A short stretch of protein loop poses a mixed chemical problem: charged side chains lie beside greasy ones, and the backbone between them offers hydrogen-bonding groups that a partner must take over from water. The site here belongs to a pentapeptide repeat-containing protein from Nostoc sp., and the binder is a nanobody.

Target: MDGEELRRRYAAGEINFSGLNLSGVNISGSEPMEDVFINIDLSGINLSGANLTDTILAGANLTDANLSNTNLTGANLGQCKLIRANLSGANLTKACLDVVKFMDSDMRGAEL

Starting nanobody: EVQLVESGGGLVQAGGSLRLSCVASGIVSEYSNFAWYRQPPGNERDWVATIVLSYKSYADSVKGRFTVSRDNAKNTLYLQMNSLEPEDTATYYCWDVDREIWGQGTLVTVSS

Here is the predicted structure of the unmutated complex.
């Protein structure tokens, strides 16, 4: 599944994308190396247990998202909203967290 | 309500050091995410550094010279600036990322 397909299915009302291998996928459509940030609404998305290594989520609204036990190694989360997000057990090593909103998120057991 | 007050700016010779402080008053979460920005005279505000939990990141122009840190007991954010250059001359602002609140700024002038 590529980023455009994920965005299309989410826009159609699908929220459960748990356990998928999305490594290297540009989920948000942003181009952070070009300073282009798309503020796509992915609030409430369930990505629990997904492989999100080296993904681009930059700029996304992930308010209330379930990112528990995800592999986010090397992912770009710059400028994301992770307000009330579940990041418990997530692996965030080498992730970009520049200007990320974390208010009320669950970070228990997360690796940074 | 949260207020941010920067201090520690001043005039310094090139090659010198300054330590900026940003004191947050009001109710502040341990997950509060802060950034330092600077505004050179006649220019826009530029991102300088981010600190959230154990994560720290820096703009390329300041890597190796600037260090961001925080003292949660004092609700204080710090920016240690070493090896200052005339190009570092700017008003420095701290920014509460979650609440979108700016401090009033502190002027740093680096003379050649």
């Amino acid at each position: 599944m590529d980023g455009e397909e994920l965005r299309r299915r989410y826009a159609a009302g699908e929220i459960n994308f748990s356990g998928l291998n999305l490594s290297g996928v540009n989920i948000s459509g942003s181009e952070p190396m070009e300073d282009v940030f798309i503020n796509i609404d992915l609030s409430g998305i369930n990505l629990s247990g997904a492989n999100l290594t080296d993904t681009i989520l930059a700029g996304a609204n992930l308010t209330d998202a379930n990112l528990s036990n995800t592999n986010l190694t090397g992912a770009n989360l710059g400028q994301c909203k992770l307000i009330r997000a579940n990041l418990s057990g997530a692996n965030l090593t080498k992730a970009c967290l520049d200007v990320v909103k974390f208010m009320d998120s669950d970070m228990r057991g997360a690796e940074l | 309500e949260v207020q941010l007050v920067e201090s520690g700016g001043g005039l310094v010779q090139a090659g010198g050091s300054l330590r900026l402080s940003c004191v947050a008053s009001g109710i502040v979460s341990e997950y509060s995410n802060f950034a330092w920005y600077r505004q050179p005279p006649g220019n826009e505000r530029d991102w300088v550094a981010t600190i959230v939990l154990s994560y720290k990141s820096y703009a390329d122009s300041v890597k190796g010279r600037f260090t961001v840190s925080r003292d949660n007991a004092k609700n204080t954010l710090y920016l240690q600036m070493n090896s200052l250059e005339p190009e570092d001359t700017a008003t420095y602002y701290c920014w509460d990322v979650d609440r979108e609140i700016w401090g009033q700024g502190t002027l740093v002038t680096v003379s050649s």

Residues are numbered sequentially along each chain, not by an antibody scheme. The site centres on target residues Cys96 to Met107, where Asp98 and Lys101 interrupt a largely nonpolar run. All structures and binding effects are model predictions, and experiments might show something different. Each design makes substitutions in the baseline, the best nanobody so far.

## Design 1

Lys56→Ile + Arg99→Tyr changes a CDR2 residue with no steady target contact and a CDR3 residue resting on target Met103. Predicted affinity is higher, and both substitutions enter the baseline. Tyr99 still meets Met103, while Ile56 finds no partner. Binder Tyr55 gains packing against target Asp98, and binder Asp98 loses its packing against target Lys101. An aromatic ring may suit methionine better than a charged group does, but neither substitution is tested alone.

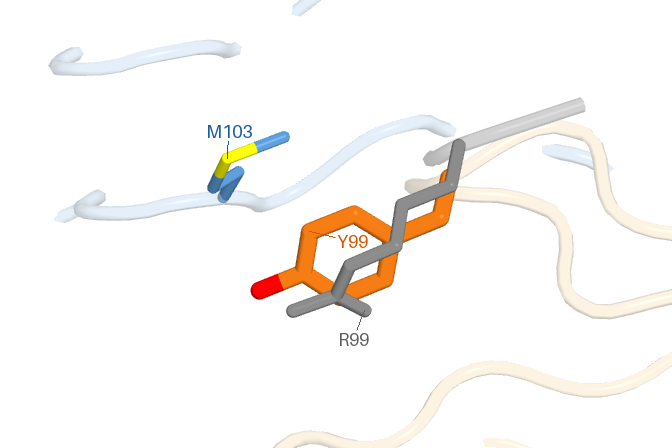
Arg99→Tyr beside target Met103, with the old side chain gray, the new one orange and the target blue. Here and below, any dashes link polar atoms that lie close in one sampled model; the text goes by what most predictions agree on, which may be fewer bonds.

## Design 2

Ser54→His enlarges a CDR2 residue that only grazes target Leu112. The change is predicted to weaken binding greatly. No reliable bound arrangement emerges, perhaps because the loop has too little room for a ring.

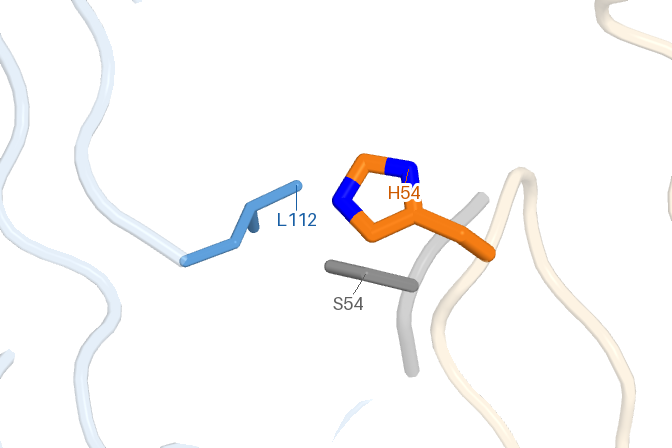
Ser54→His near target Leu112.

## Design 3

Ser57→Tyr replaces a CDR2 serine that hydrogen-bonds to target Asp98. Predicted affinity is far lower, and the nanobody's placement becomes uncertain. Tyrosine also has a hydroxyl, but probably holds it too far out to reproduce the bond.

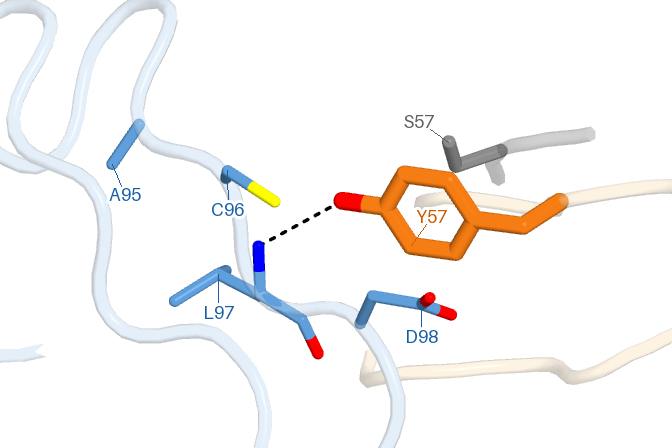
Ser57→Tyr with target Ala95 through Asp98.

## Design 4

Asp98→Trp alters the binder's CDR3 aspartate, which hydrogen-bonds to the backbone of target Phe102 and lies against Met103. This is predicted to diminish binding sharply, leaving no dependable structure. The bulky indole likely sacrifices the bond and crowds the target backbone.

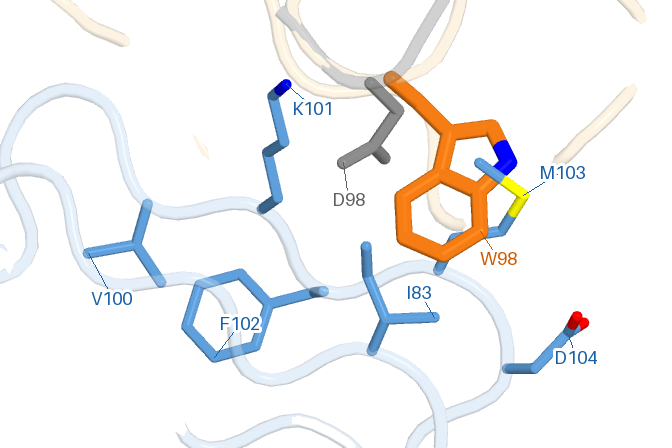
Binder Asp98→Trp, overlaid on the baseline pose, near target Lys101, Phe102 and Met103.

## Design 5

Tyr55→His changes a CDR2 residue that packs against target Cys96, Leu97 and Asp98, and hydrogen-bonds to that aspartate and the Leu97 backbone. Predicted affinity falls steeply, and the complex is poorly defined. Histidine is aromatic and polar, but may be too short to reach the same partners.

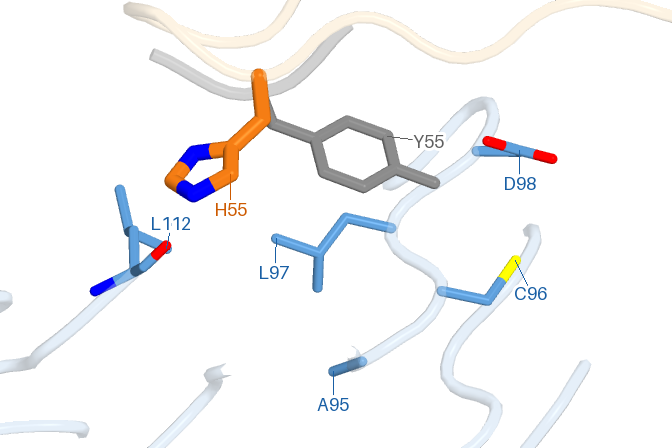
Tyr55→His, overlaid on the baseline pose, with target Ala95 through Asp98 and Leu112.

## Design 6

Val28→Ile adds one carbon to a CDR1 residue that makes no lasting contact with the target. It is predicted to strengthen binding and joins the baseline. Ile28 also stays off the target, and binder Tyr55 loses its packing against target Asp98. These contacts do not explain the gain.

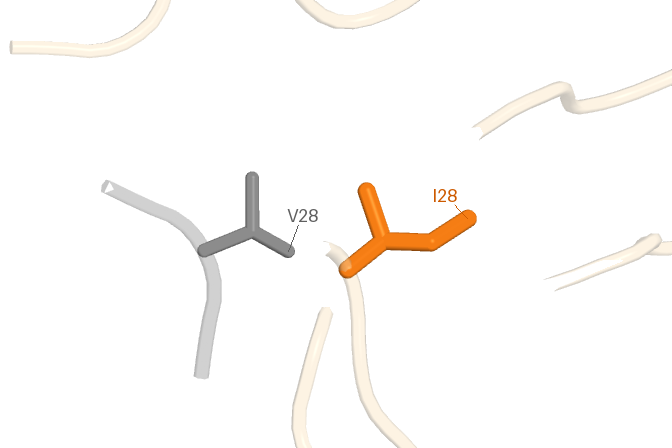
Val28→Ile, with the earlier binder overlaid on the new pose and no target residue close enough to draw.

## Design 7

Asp98→His puts an imidazole in place of the binder carboxylate at target Met103 and the Phe102 backbone. Predicted affinity is much lower, with no trustworthy placement. Together with the tryptophan result, this suggests a need for a compact hydrogen-bond acceptor, possibly a charged one.

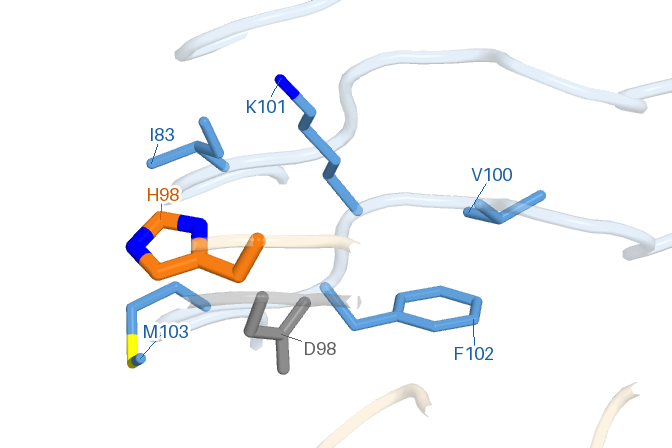
Binder Asp98→His with target Ile83 and Val100 through Met103.

## Design 8

Tyr55→His + Asp98→Thr changes the binder residues that bond to the backbones of target Leu97 and Phe102, respectively. The pair is predicted to weaken binding severely, and no clear interface forms. His55 is already damaging alone, so the effect of threonine remains unknown.

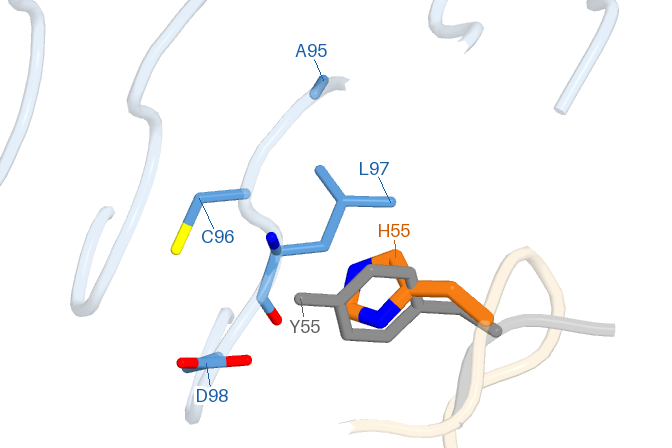
Tyr55→His from the double variant, overlaid on the baseline pose, with target Ala95 through Asp98.

## Design 9

Tyr55→Arg + Tyr99→Phe replaces the tyrosine engaging target Cys96 through Asp98 and trims the one on target Met103. A large drop in predicted affinity follows, without a settled binding geometry. Arginine could in principle pair with aspartate, but probably cannot mimic the rigid ring's packing. A contribution from Phe99 cannot be excluded.

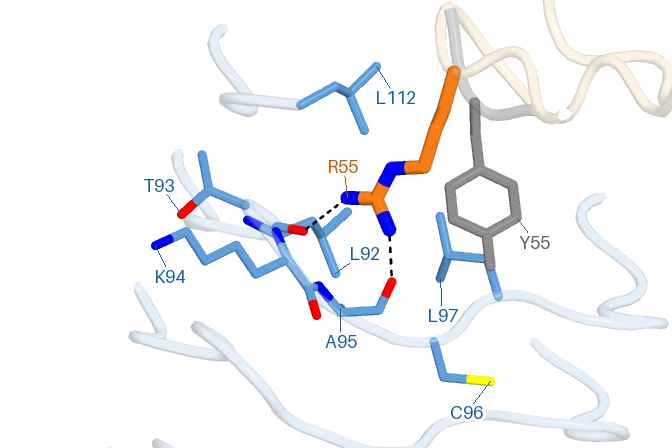
Tyr55→Arg with target Leu92 through Leu97 and Leu112.

## Design 10

Ser57→His exchanges the small hydrogen-bond partner of target Asp98 for a larger one. Predicted affinity is lower. His57 keeps the bond and adds packing against that aspartate, and binder Asp98 gains a bond to the target Met103 backbone, but binder Trp47 loses contact with target Val99. The ring may fit only by shifting its neighbours, a milder form of the crowding suspected with tyrosine.

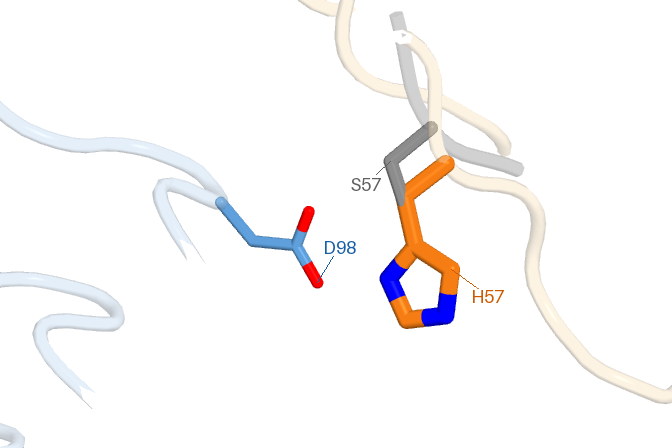
Ser57→His beside target Asp98.

## Design 11

Val97→Met lengthens a CDR3 side chain that sits against target Val99. It is predicted to diminish binding greatly, and the new contacts cannot be assigned with confidence. Both residues are nonpolar, so valine's short, branched shape is probably what matters.

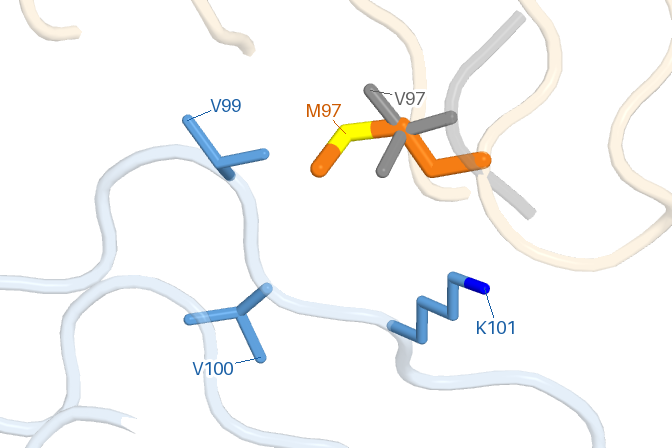
Val97→Met with target Val99, Val100 and Lys101.

## Design 12

Thr50→Lys + Tyr55→Ile changes a CDR2 threonine touching target Asp98 and the tyrosine spanning target Cys96 through Asp98. Predicted affinity is far lower, with no convincing complex. Any attraction between lysine and aspartate seems outweighed by its length, the loss of tyrosine, or both.

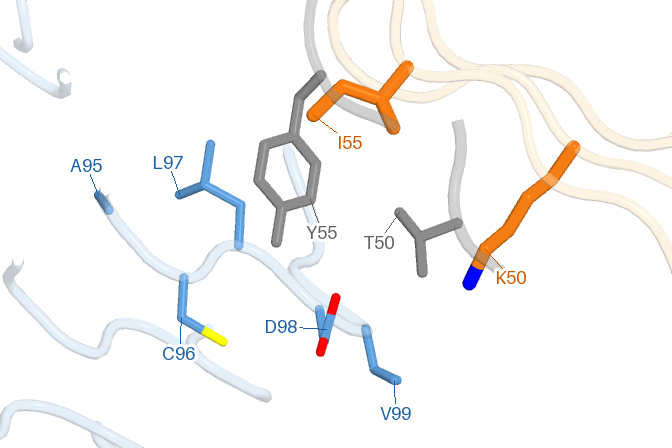
Thr50→Lys + Tyr55→Ile with target Ala95 through Val99.

## Design 13

Tyr55→Val places a small aliphatic group where the ring meets target Cys96 and Leu97. This is predicted to weaken binding drastically. The nanobody has no well-defined position, plausibly because valine supplies neither the ring's reach nor a polar tip.

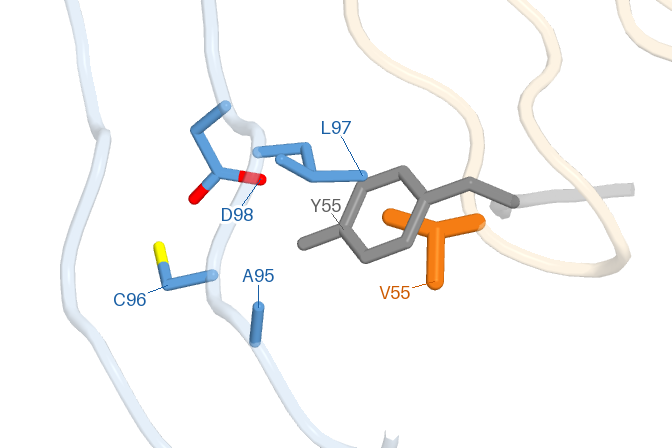
Tyr55→Val with target Ala95 through Asp98.

## Design 14

Glu100→Thr replaces the CDR3 glutamate that lies along target Lys101 and forms a salt bridge with it. Predicted affinity drops sharply, and the binding mode is uncertain. A short, neutral side chain cannot keep the ion pair, which is the likely cause.

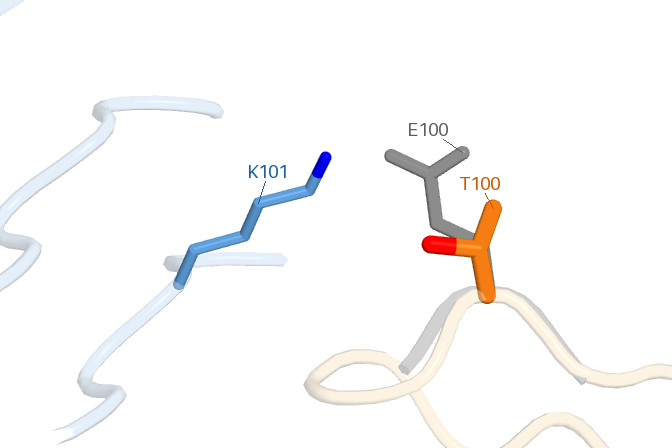
Glu100→Thr, overlaid on the baseline pose, beside target Lys101.

## Design 15

Trp95→Tyr shrinks an aromatic residue at the base of CDR3 that has no consistent target contact. The substitution is predicted to boost binding and is carried forward. Tyr95 does not engage the target either, so the contacts offer no explanation.

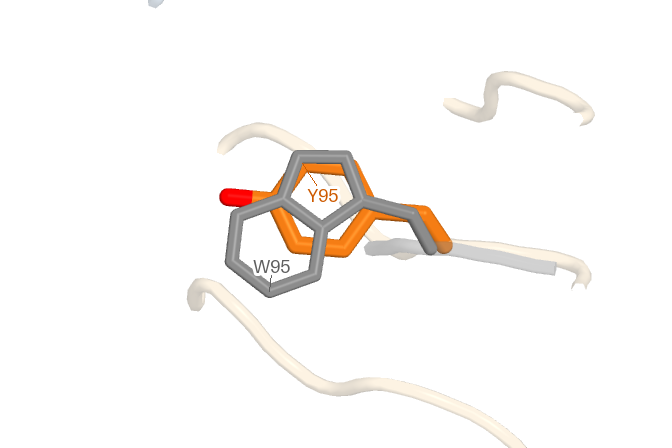
Trp95→Tyr, with no target residue close enough to draw.

## Design 16

Ser32→Ala removes a hydroxyl from a CDR1 residue with no steady partner on the target. Predicted affinity is higher, making this the new baseline. Ala32 gains no contact itself, but its neighbour Tyr31 now packs against target Phe102 and Met107 and hydrogen-bonds to the Ser105 backbone. Alanine may favor a loop shape that presents this tyrosine.

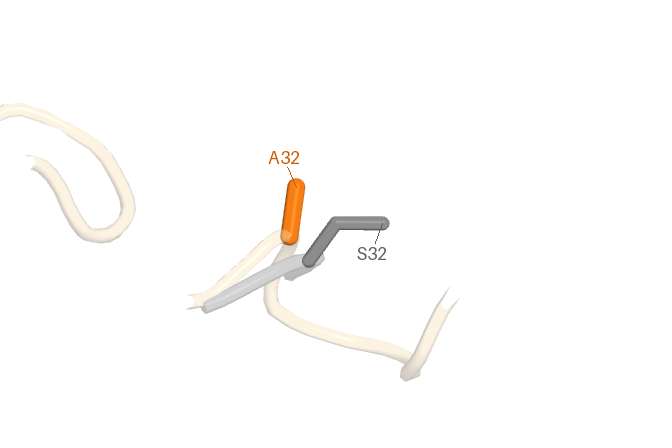
Ser32→Ala, with no target residue within drawing range.

## Design 17

Tyr55→Phe removes only the hydroxyl from the residue that contacts target Cys96 and hydrogen-bonds to target Asp98 and the Leu97 backbone. Predicted affinity is much lower, and no reliable complex results. Because the ring is retained, this is the clearest sign that the hydroxyl's hydrogen bonding matters.

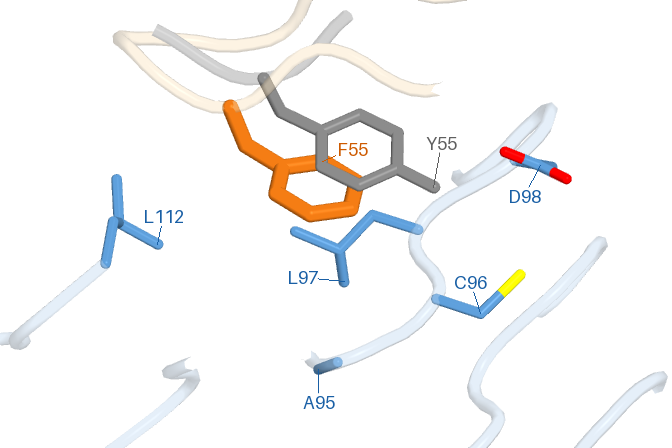
Tyr55→Phe with target Ala95 through Asp98 and Leu112.

## Design 18

Thr50→Val + Tyr55→Phe removes two hydroxyls. Thr50 touches target Asp98 and by now bonds to the target Val99 backbone, while Tyr55 engages target Cys96 through Asp98. The pair is predicted to diminish binding heavily, leaving the interface unresolved. Phe55 alone could account for this, and valine does not rescue it.

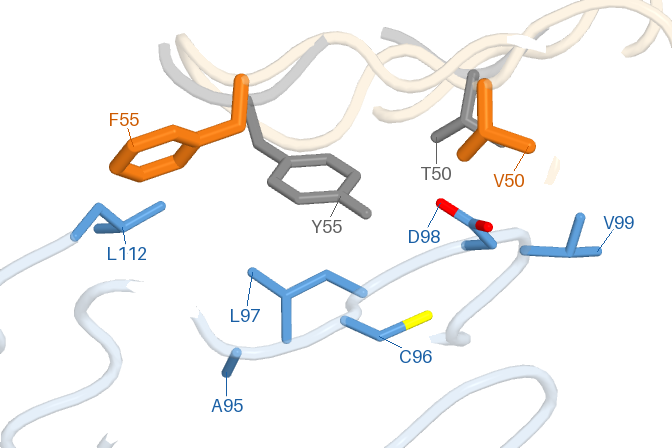
Thr50→Val + Tyr55→Phe, overlaid on the baseline pose, with target Ala95 through Val99 and Leu112.

## The resulting nanobody

Design 16 is the best overall, with far higher predicted affinity than the start and a confidently modelled interface. It carries Val28→Ile + Ser32→Ala + Lys56→Ile + Trp95→Tyr + Arg99→Tyr.

Final nanobody: EVQLVESGGGLVQAGGSLRLSCVASGIISEYANFAWYRQPPGNERDWVATIVLSYISYADSVKGRFTVSRDNAKNTLYLQMNSLEPEDTATYYCYDVDYEIWGQGTLVTVSS

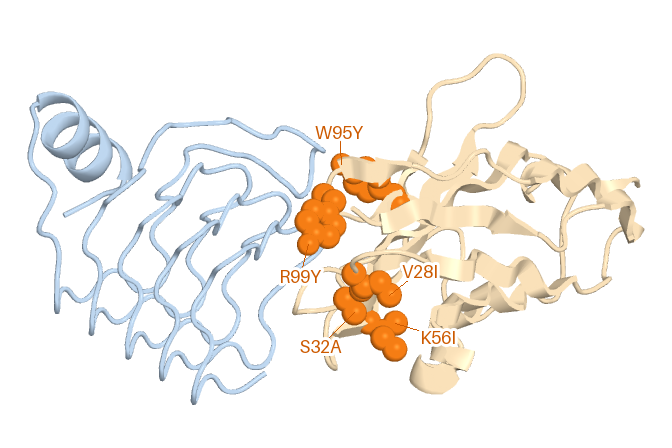
The final complex, with the target pale blue, the binder pale orange and side chains that differ from the start as orange spheres.

## What the target wants

The predictions favor precisely placed polar groups on the binder: a complete tyrosine at 55 for target Leu97 and Asp98, a small serine at 57 for the same aspartate, an aspartate at 98 for the Phe102 backbone, and a glutamate at 100 for Lys101. Binder Asn33 and Thr50 add bonds to the target backbone, though neither is varied alone.

Nonpolar packing surrounds these bonds. Compact Val97 and framework Trp47 cover target Val99, and binder Tyr99 meets target Met103. Binder Tyr31, Val52 and Leu53 share the surface formed by target Phe102, Met107 and Leu112.

The predictions disfavor extra bulk at binder positions 54, 57, 97 and 98, every tested replacement of Tyr55, and loss of the charge at 100. They favor keeping this core intact and making modest changes at positions off the target, such as 28, 32 and 95.